The target is a NUDIX hydrolase from Alicyclobacillus.

Target sequence: MRRHLWTILSERIAFQNPWIRVVEYDVLRPDGQPGLYGVIDAGHNAGVVAVDEQDRVALLREFVFPVDRFLWQIPSGQFRDEGPEAAAARELREETGIVARSWTSLGTAHLSAGISTQETHLFLARDLCVGEADREPTETMTVSWLPLEDAVHMCLRGEITDAVSVMGLLKAFLWIGRHGLERG

Starting minibinder sequence: MIEVTTRVAGLKWRYEIEDVADVLIFMDLIDAKIEKYYQSGDKSEENLKRLFAEAEAEYERLAAEERRRR

The predicted pose of the binder on its target:
């Protein structure tokens, strides 16, 4: 099987709902010892750092159920059956009403590779047009336009703790800095 | 100036806040009122507007106190 150094003996769905599926594997570990490994399939995530011509970024403030707290987040969400850039554009439009004409990939990352197959696909979006949000009526959310450098400092001070957001903001800041110097 | 737009239960508020430090203070006040709204037995627009007005007034008092201490 395609788990290389491990041998899958059997598998079962331990839990499933519309958003996540937990598969439990009986395995032989690389040393030949029997083991049990639970893996979470939560599809993938797409996140977008939307930066305007004044280098301000759109940040959300939203209550996050699993951690029971309001968090600062970039526009992001789950996807399964669409392209990652299309998913990022959809999330940006739905949450903020923003449509962007310039898209740059900031790469991918595994969010917690020891327990989940989920990857995040990160994008820098520029050349923004602002309209009305295309969203569910009951959604509670704040959108703030902060200088990107200030958002980066919030990451460094631990005021932004959402991993997708921290990775996106830091990557966008470094990308813009490198490409601005190279072009300028 | 930092543009802040909050949406709750179909209502929308827009603010301009001087800097990030003030945004953090302001959002703590707003977050607390959003929690009270959803935990209350009164889900009316009137209650939500009242809670937001309280947060706005409290923010203005904190800003005024900060100016006096200088």
């Amino acid at each position: 099987m395609r788990r290389h150094l491990w041998t899958i003996l059997s598998e079962r769905i331990a839990f499933q709902n519309p958003w996540i599926r937990v598969v439990e594997y009986d395995v032989l570990r690389p040393d030949g010892q029997p083991g049990l490994y639970g893996v979470i399939d939560a599809g993938h995530n797409a996140g977008v750092v939307a930066v305007d011509e004044q280098d301000r970024v759109a940040l959300l403030r939203e209550f996050v159920f699993p951690v029971d707290r309001f968090l600062w987040q970039i526009p992001s969400g789950q996807f399964r059956d669409e392209g990652p850039e299309a998913a990022a554009a959809r999330e940006l439009r739905e949450e903020t009403g923003i449509v962007a004409r310039s898209w740059t990939s900031l790469g991918t990352a595994h969010l917690s590779a020891g327990i989940s197959t989920q990857e995040t696909h990160l994008f820098l979006a520029r050349d923004l047009c602002v309209g009305e949000a295309d969203r569910e009526p009951t959604e509670t959310m704040t959108v703030s336009w902060l200088p990107l450098e200030d958002a980066v400092h919030m990451c460094l001070r631990g005021e932004i703790t959402d991993a997708v957001s921290v990775m996106g903001l830091l990557k966008a800041f470094l990308w813009i800095g490198r490409h601005g110097l190279e072009r300028g | 100036m930092i543009e802040v737009t909050t949406r709750v239960a179909g209502l929308k508020w827009r603010y301009e806040i001087e800097d990030v430090a003030d945004v953090l203070i302001f959002m703590d006040l707003i977050d607390a009122k959003i929690e009270k709204y959803y935990q209350s037995g009164d889900k009316s627009e009137e209650n939500l507007k009242r809670l937001f007005a309280e947060a706005e007034a409290e923010y203005e008092r904190l800003a005024a106190e900060e100016r006096r201490r200088r």

Every verdict on binding here comes from a predicted interface, so structures and outcomes alike are computed rather than measured.

## Design 1: Val20

The first mutation changes valine 20 to lysine in the binder's helix, where the valine rests against the target's Asp150 and Met154. Predicted affinity is far lower, and the binder can no longer be placed reliably on the target. Although lysine might have paired with Asp150, a charged group is probably costly to bury beside Met154. The starting sequence remains the baseline.

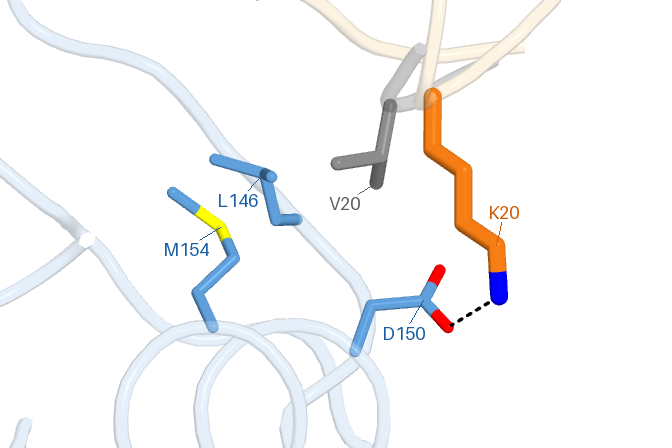
Binder valine 20 (gray) to lysine (orange), with the target's Leu146, Asp150 and Met154 in blue. Here and below, any dashes link polar atoms that lie close in one sampled model; the text counts only contacts that most of the models share.

## Design 2: Arg7

On the binder's first strand, this design mutates arginine 7 to lysine. The arginine's side chain hydrogen-bonds to the backbone of target Glu95, while its own backbone pairs with target Met141. Predicted binding is essentially unchanged, and the baseline stands. Lysine keeps the Met141 pairing but loses the Glu95 bond, and binder Glu3 stops leaning on target Trp145. Neither lost contact seems to matter much.

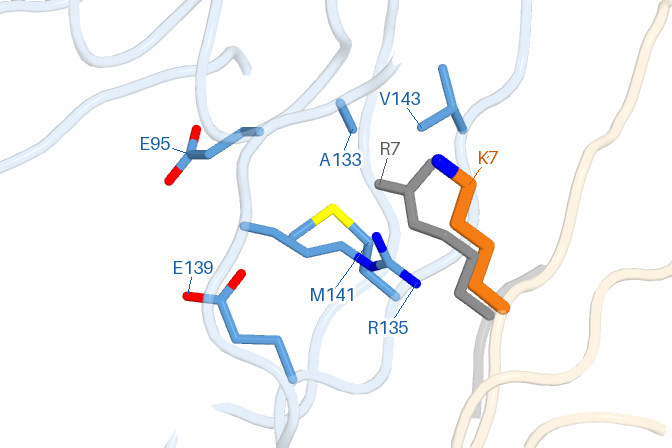
Binder arginine 7 to lysine, shown with target Glu95, Arg135, Glu139 and Met141.

## Design 3: Glu3

Mutating glutamate 3 to lysine reverses a charge on the same binder strand. The glutamate forms a salt bridge with target Arg56, lies against target Trp145 and shares a backbone hydrogen bond with it.

The mutation is predicted to boost binding and joins the baseline. Of those contacts, lysine retains only the backbone bond, and binder Tyr38 also loses its packing against target Thr140. These changes do not explain the gain, but they suggest that the salt bridge is dispensable.

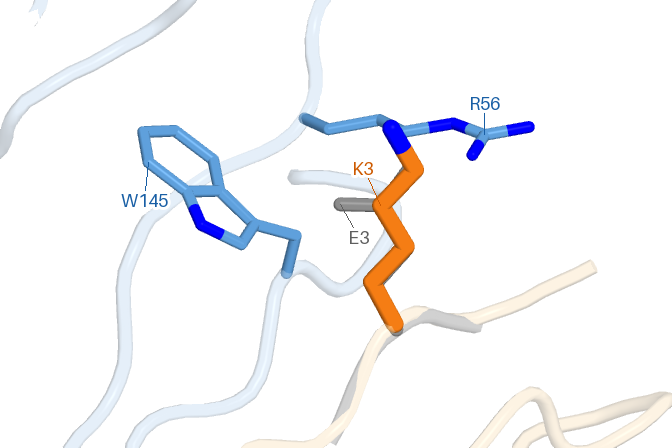
Binder glutamate 3 to lysine, beside target Arg56 and Trp145.

## Design 4: Leu24

In the binder's helix, leucine 24 to tyrosine alters a side chain that sits against target Trp72. This is predicted to diminish binding sharply, so leucine stays. No dependable model of the complex emerges. A plausible reading is that the space beside Trp72 suits a compact hydrocarbon and cannot take a longer, rigid ring with a polar tip.

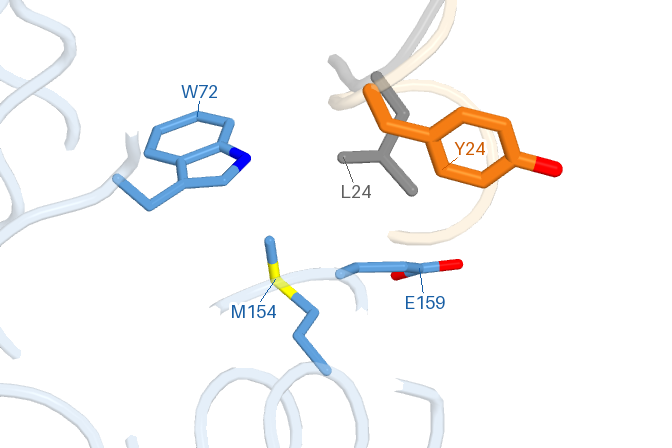
Binder leucine 24 to tyrosine, with target Trp72, Met154 and Glu159.

## Design 5: Ile34

Farther along the binder's helix, isoleucine 34 to leucine moves the branch point of a side chain that touches both Phe70 and Thr140 of the target. Predicted affinity is much lower, and the mutation is dropped. Leucine still reaches Phe70 but misses Thr140. The two amino acids match in size and are similarly hydrophobic, so shape is the likely cause: branching close to the backbone may let isoleucine span both partners.

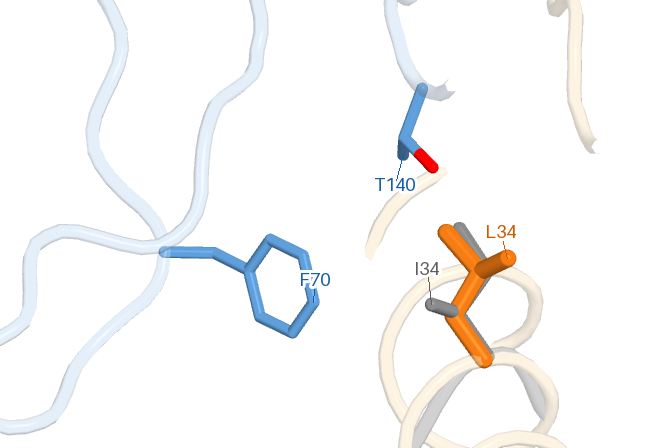
Binder isoleucine 34 to leucine, near target Phe70 and Thr140.

## Design 6: Met27

This design changes methionine 27 to glutamine in the binder's helix, at a position that meets the target's Arg61, Trp72 and Thr142. Predicted affinity is higher, and Gln27 is carried forward with Lys3.

Glutamine touches the same residues, so no new contact accounts for the improvement. It resembles methionine in length and flexibility, and its amide may be more at home in a site lined partly by arginine and threonine.

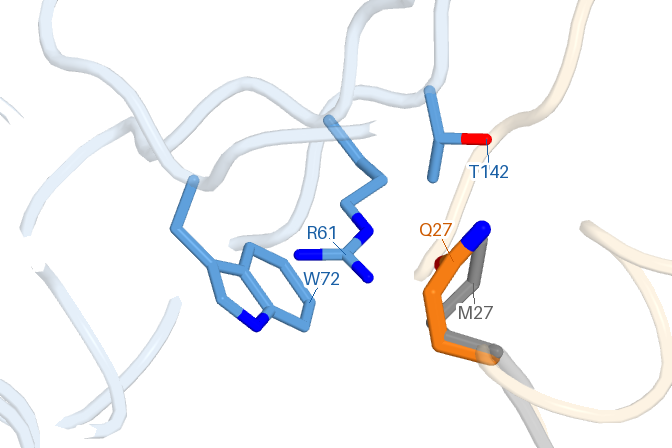
Binder methionine 27 to glutamine, among target Arg61, Trp72 and Thr142.

## Design 7: Val8

Valine 8 to serine puts a small polar residue on the binder's first strand, where the valine only grazes target Pro137, Glu139 and Thr140. The change is predicted to diminish binding and is not kept. Serine sits against Thr140 and hydrogen-bonds to it, while binder Tyr38 loses its own bond to that threonine. The new bond may simply displace an existing one, and serine is also less inclined than valine to form a strand.

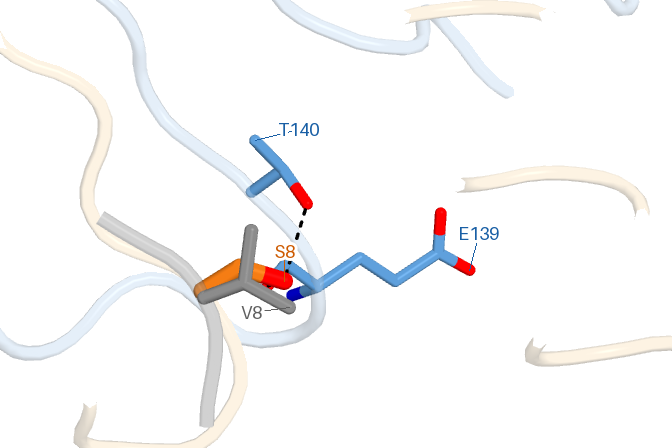
Binder valine 8 to serine, next to target Glu139 and Thr140.

## Design 8: Gly41

The mutation glycine 41 to proline falls in a binder loop, at a residue with no lasting contact with the target. Predicted affinity comes out lower, leaving the baseline as it is. Proline makes no stable contact either, so the effect is presumably indirect. Its ring forbids many backbone angles open to glycine and could distort the loop.

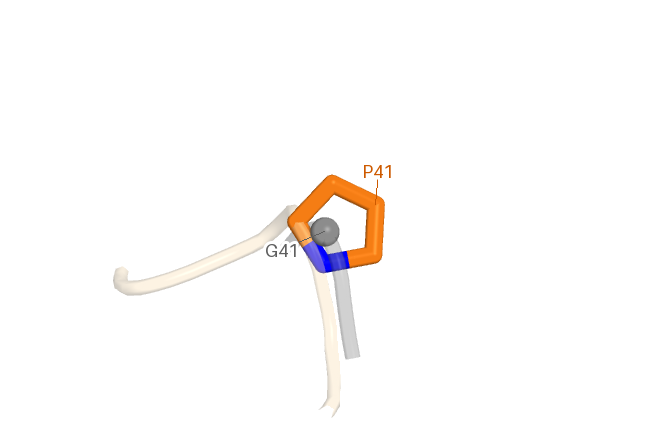
Binder glycine 41 to proline, with no target residue close enough to show.

## Design 9: Asp31

Here the binder's helix carries aspartate 31 to tyrosine. The aspartate makes a salt bridge with target Arg61 and lies against target Phe70. Predicted affinity falls steeply, and aspartate is retained. The modelled complex is too uncertain for new contacts to be read. Tyrosine both removes the charge that pairs with Arg61 and adds bulk, and either could be responsible.

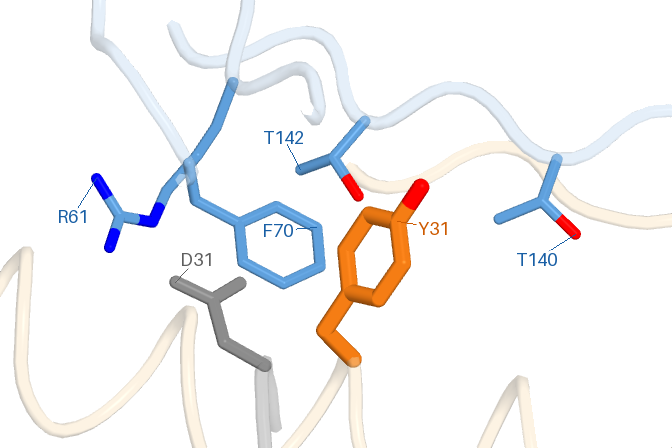
Binder aspartate 31 to tyrosine, with target Arg61, Phe70, Thr140 and Thr142.

## Design 10: Arg7

Arginine 7 to asparagine shortens and neutralizes a binder strand residue whose only steady contact in the current baseline is its backbone bond to target Met141. Predicted affinity holds about level, and arginine stays. Asparagine makes the same bond, which fits a position that works mainly through its backbone.

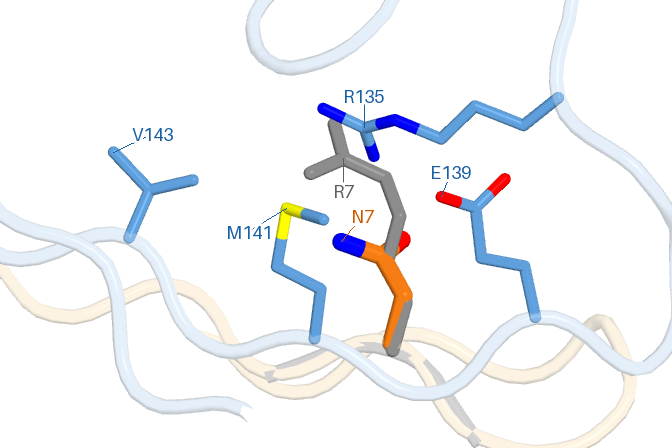
Binder arginine 7 to asparagine, alongside target Arg135, Glu139, Met141 and Val143.

## Design 11: Val20

With valine 20 to tyrosine, an aromatic ring enters the binder helix position that touches target Asp150 and Met154. The design is predicted to bind about as well as the baseline and is not adopted. Tyrosine keeps both contacts and adds target His153, with no evident benefit. Since a large residue fits here, the earlier result with lysine more likely reflects charge than size.

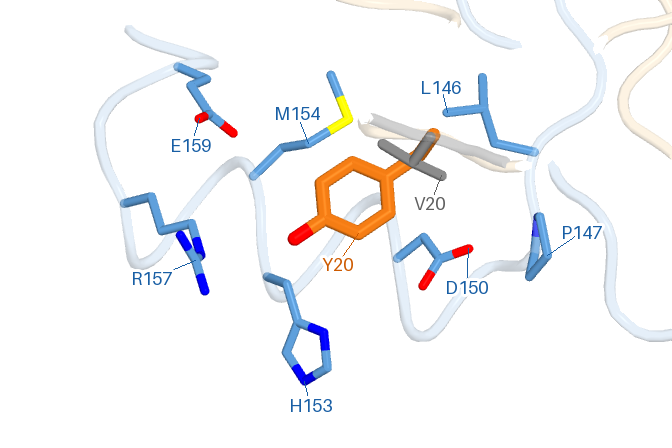
Binder valine 20 to tyrosine, with target residues including Asp150, His153 and Met154.

## Design 12: Asp22

Aspartate 22 to leucine removes a charge from the binder's helix at a position that has no consistent contact with the target. It is predicted to boost binding, and Leu22 enters the baseline alongside Lys3 and Gln27.

Leucine does not engage the target either, though a salt bridge appears elsewhere, between binder Lys12 and target Glu136. Leucine favors helices more than aspartate does, so it may steady the binder's fold. Whether the new bridge contributes is unclear.

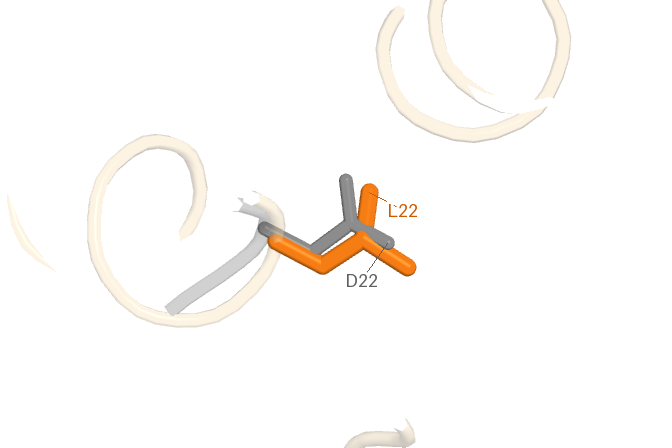
Binder aspartate 22 to leucine, with no target residue near enough to be drawn.

## Design 13: Asp31

This design mutates aspartate 31 to threonine. In the baseline, this binder helix residue nestles against target Arg61 and Phe70 and pairs its charge with the arginine. Predicted affinity is far lower, so the mutation is discarded.

Threonine keeps only Phe70. Other binder contacts go too: Val8 with target Thr140, Lys12 with target Glu136, and Gln27 with target Arg61. With small threonine and bulky tyrosine both faring badly, the missing negative charge is the likeliest common cause.

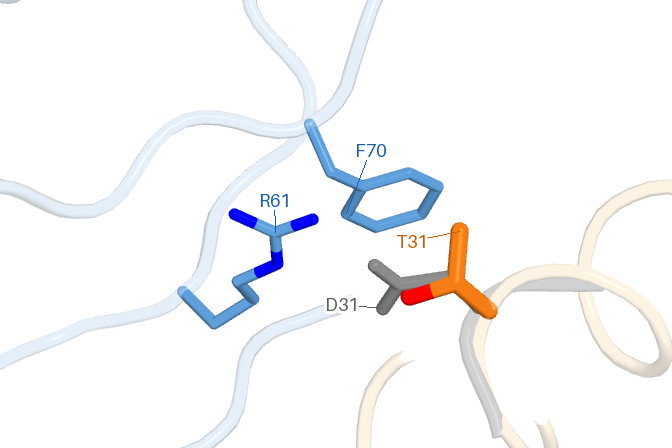
Binder aspartate 31 to threonine, beside target Arg61 and Phe70.

## Design 14: Thr5

On the binder's first strand, threonine 5 to isoleucine changes a residue whose backbone hydrogen-bonds to that of target Val143. There is little difference in predicted binding, and threonine stays.

The backbone bond persists. Binder Lys3 now lies against target Trp145, and binder Arg7 meets target Arg135, bringing like charges together. The bridge from binder Lys12 to target Glu136 disappears. These shifts may cancel out, or each may count for little.

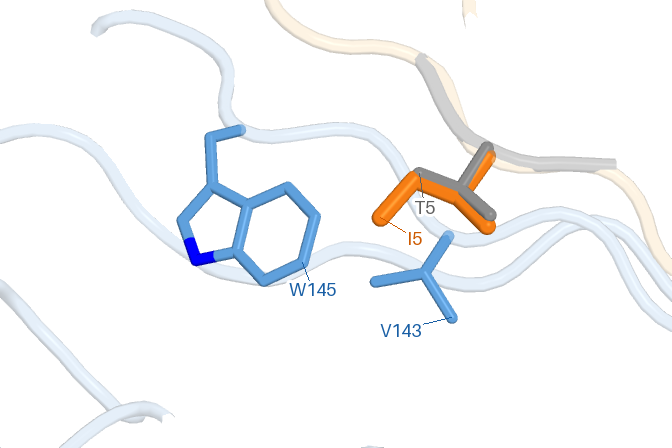
Binder threonine 5 to isoleucine, with target Val143 and Trp145.

## Design 15: Thr5

Threonine 5 to serine trims a methyl group from the same binder residue, which pairs with target Val143. Predicted affinity is comparable to that of the baseline, which is kept. Serine preserves the pairing, although binder Val8 eases away from target Thr140. Tolerance of both serine and isoleucine suggests that the backbone does the work at position 5.

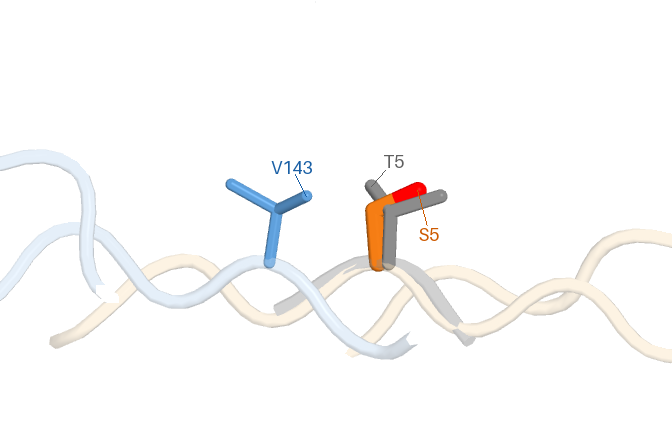
Binder threonine 5 to serine, next to target Val143.

## Design 16: Gln27

Glutamine 27 to tryptophan enlarges the binder helix residue that sits among target Arg61, Trp72 and Thr142. The mutation is predicted to diminish binding greatly, and glutamine remains.

Tryptophan touches the same partners, while binder Thr6 gains packing against target Thr142 and binder Lys12 loses its bridge to target Glu136. Methionine, glutamine and tryptophan thus share neighbors yet fare differently. The site probably prefers a slender, flexible side chain, and a rigid indole may strain the fit.

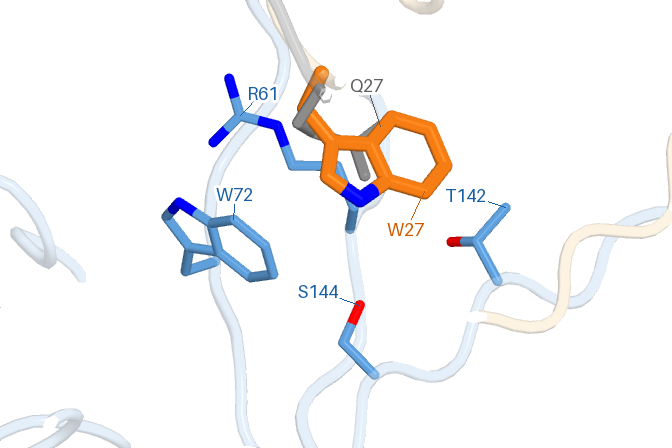
Binder glutamine 27 to tryptophan, among target Arg61, Trp72, Thr142 and Ser144.

## Design 17: Arg7

Arginine 7 to asparagine is now made in the baseline containing Leu22, where the binder's arginine touches target Pro137 as well as pairing with target Met141. Predicted binding hardly moves, and the mutation is not carried forward. Asparagine gives up Pro137 and holds the backbone bond, further evidence that this side chain adds little.

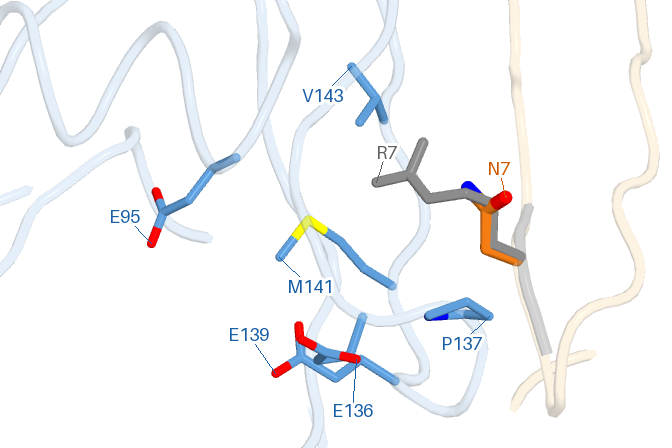
Binder arginine 7 to asparagine, with target residues including Glu95, Pro137 and Met141.

## Design 18: Ile17

Isoleucine 17 to valine shortens a residue on the binder's second strand that has no regular partner on the target. The prediction shows no real change in affinity, so isoleucine stays. Valine likewise makes no steady contact and, as another branched hydrophobic residue, probably supports the strand just as well.

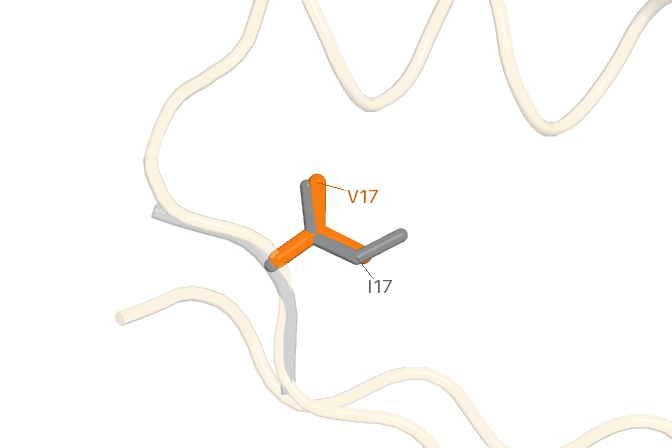
Binder isoleucine 17 to valine, with no target residue close enough to appear.

## The best design and what the predictions favor

The best design overall is design 12, which combines glutamate 3 to lysine, methionine 27 to glutamine and aspartate 22 to leucine. Its predicted affinity is far higher than that of the starting binder, and its interface is modelled with confidence.

Final sequence: MIKVTTRVAGLKWRYEIEDVALVLIFQDLIDAKIEKYYQSGDKSEENLKRLFAEAEAEYERLAAEERRRR

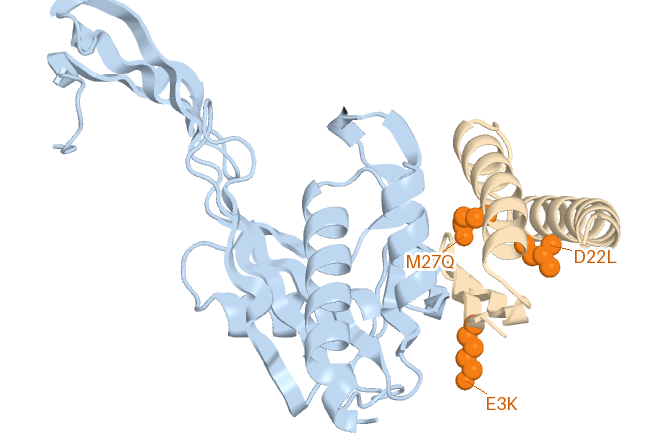
The final complex, with the target in pale blue, the binder in pale orange and the side chains that differ from the start as orange spheres.

The predictions favor a binder that lays a strand along the target's strand and sets a helix beside it. Binder positions 3, 5 and 7 pair through their backbones with target Trp145, Val143 and Met141. Positions 5 and 7 accept every side chain tried, and position 3 does better with lysine than glutamate. Binder Ile2 rests on target Leu146 and Pro147, and binder Thr6, Val23 and Tyr38 also make contacts, but their preferences are untested.

The binder's helix is more selective. The predictions favor an uncharged valine or tyrosine at 20 against target Met154, leucine at 24 against target Trp72, and a slim, polar glutamine at 27. They also favor a negatively charged aspartate at 31 facing target Arg61, and isoleucine at 34 spanning target Phe70 and Thr140. Away from the interface, leucine at 22 helps, perhaps by supporting the fold.

The binder changes to avoid, on these predictions, are lysine at 20, large aromatic rings at 24 or 27, loss of the charge at 31, and even the conservative switch to leucine at 34. Serine at 8 and proline at 41 carry smaller but clear penalties.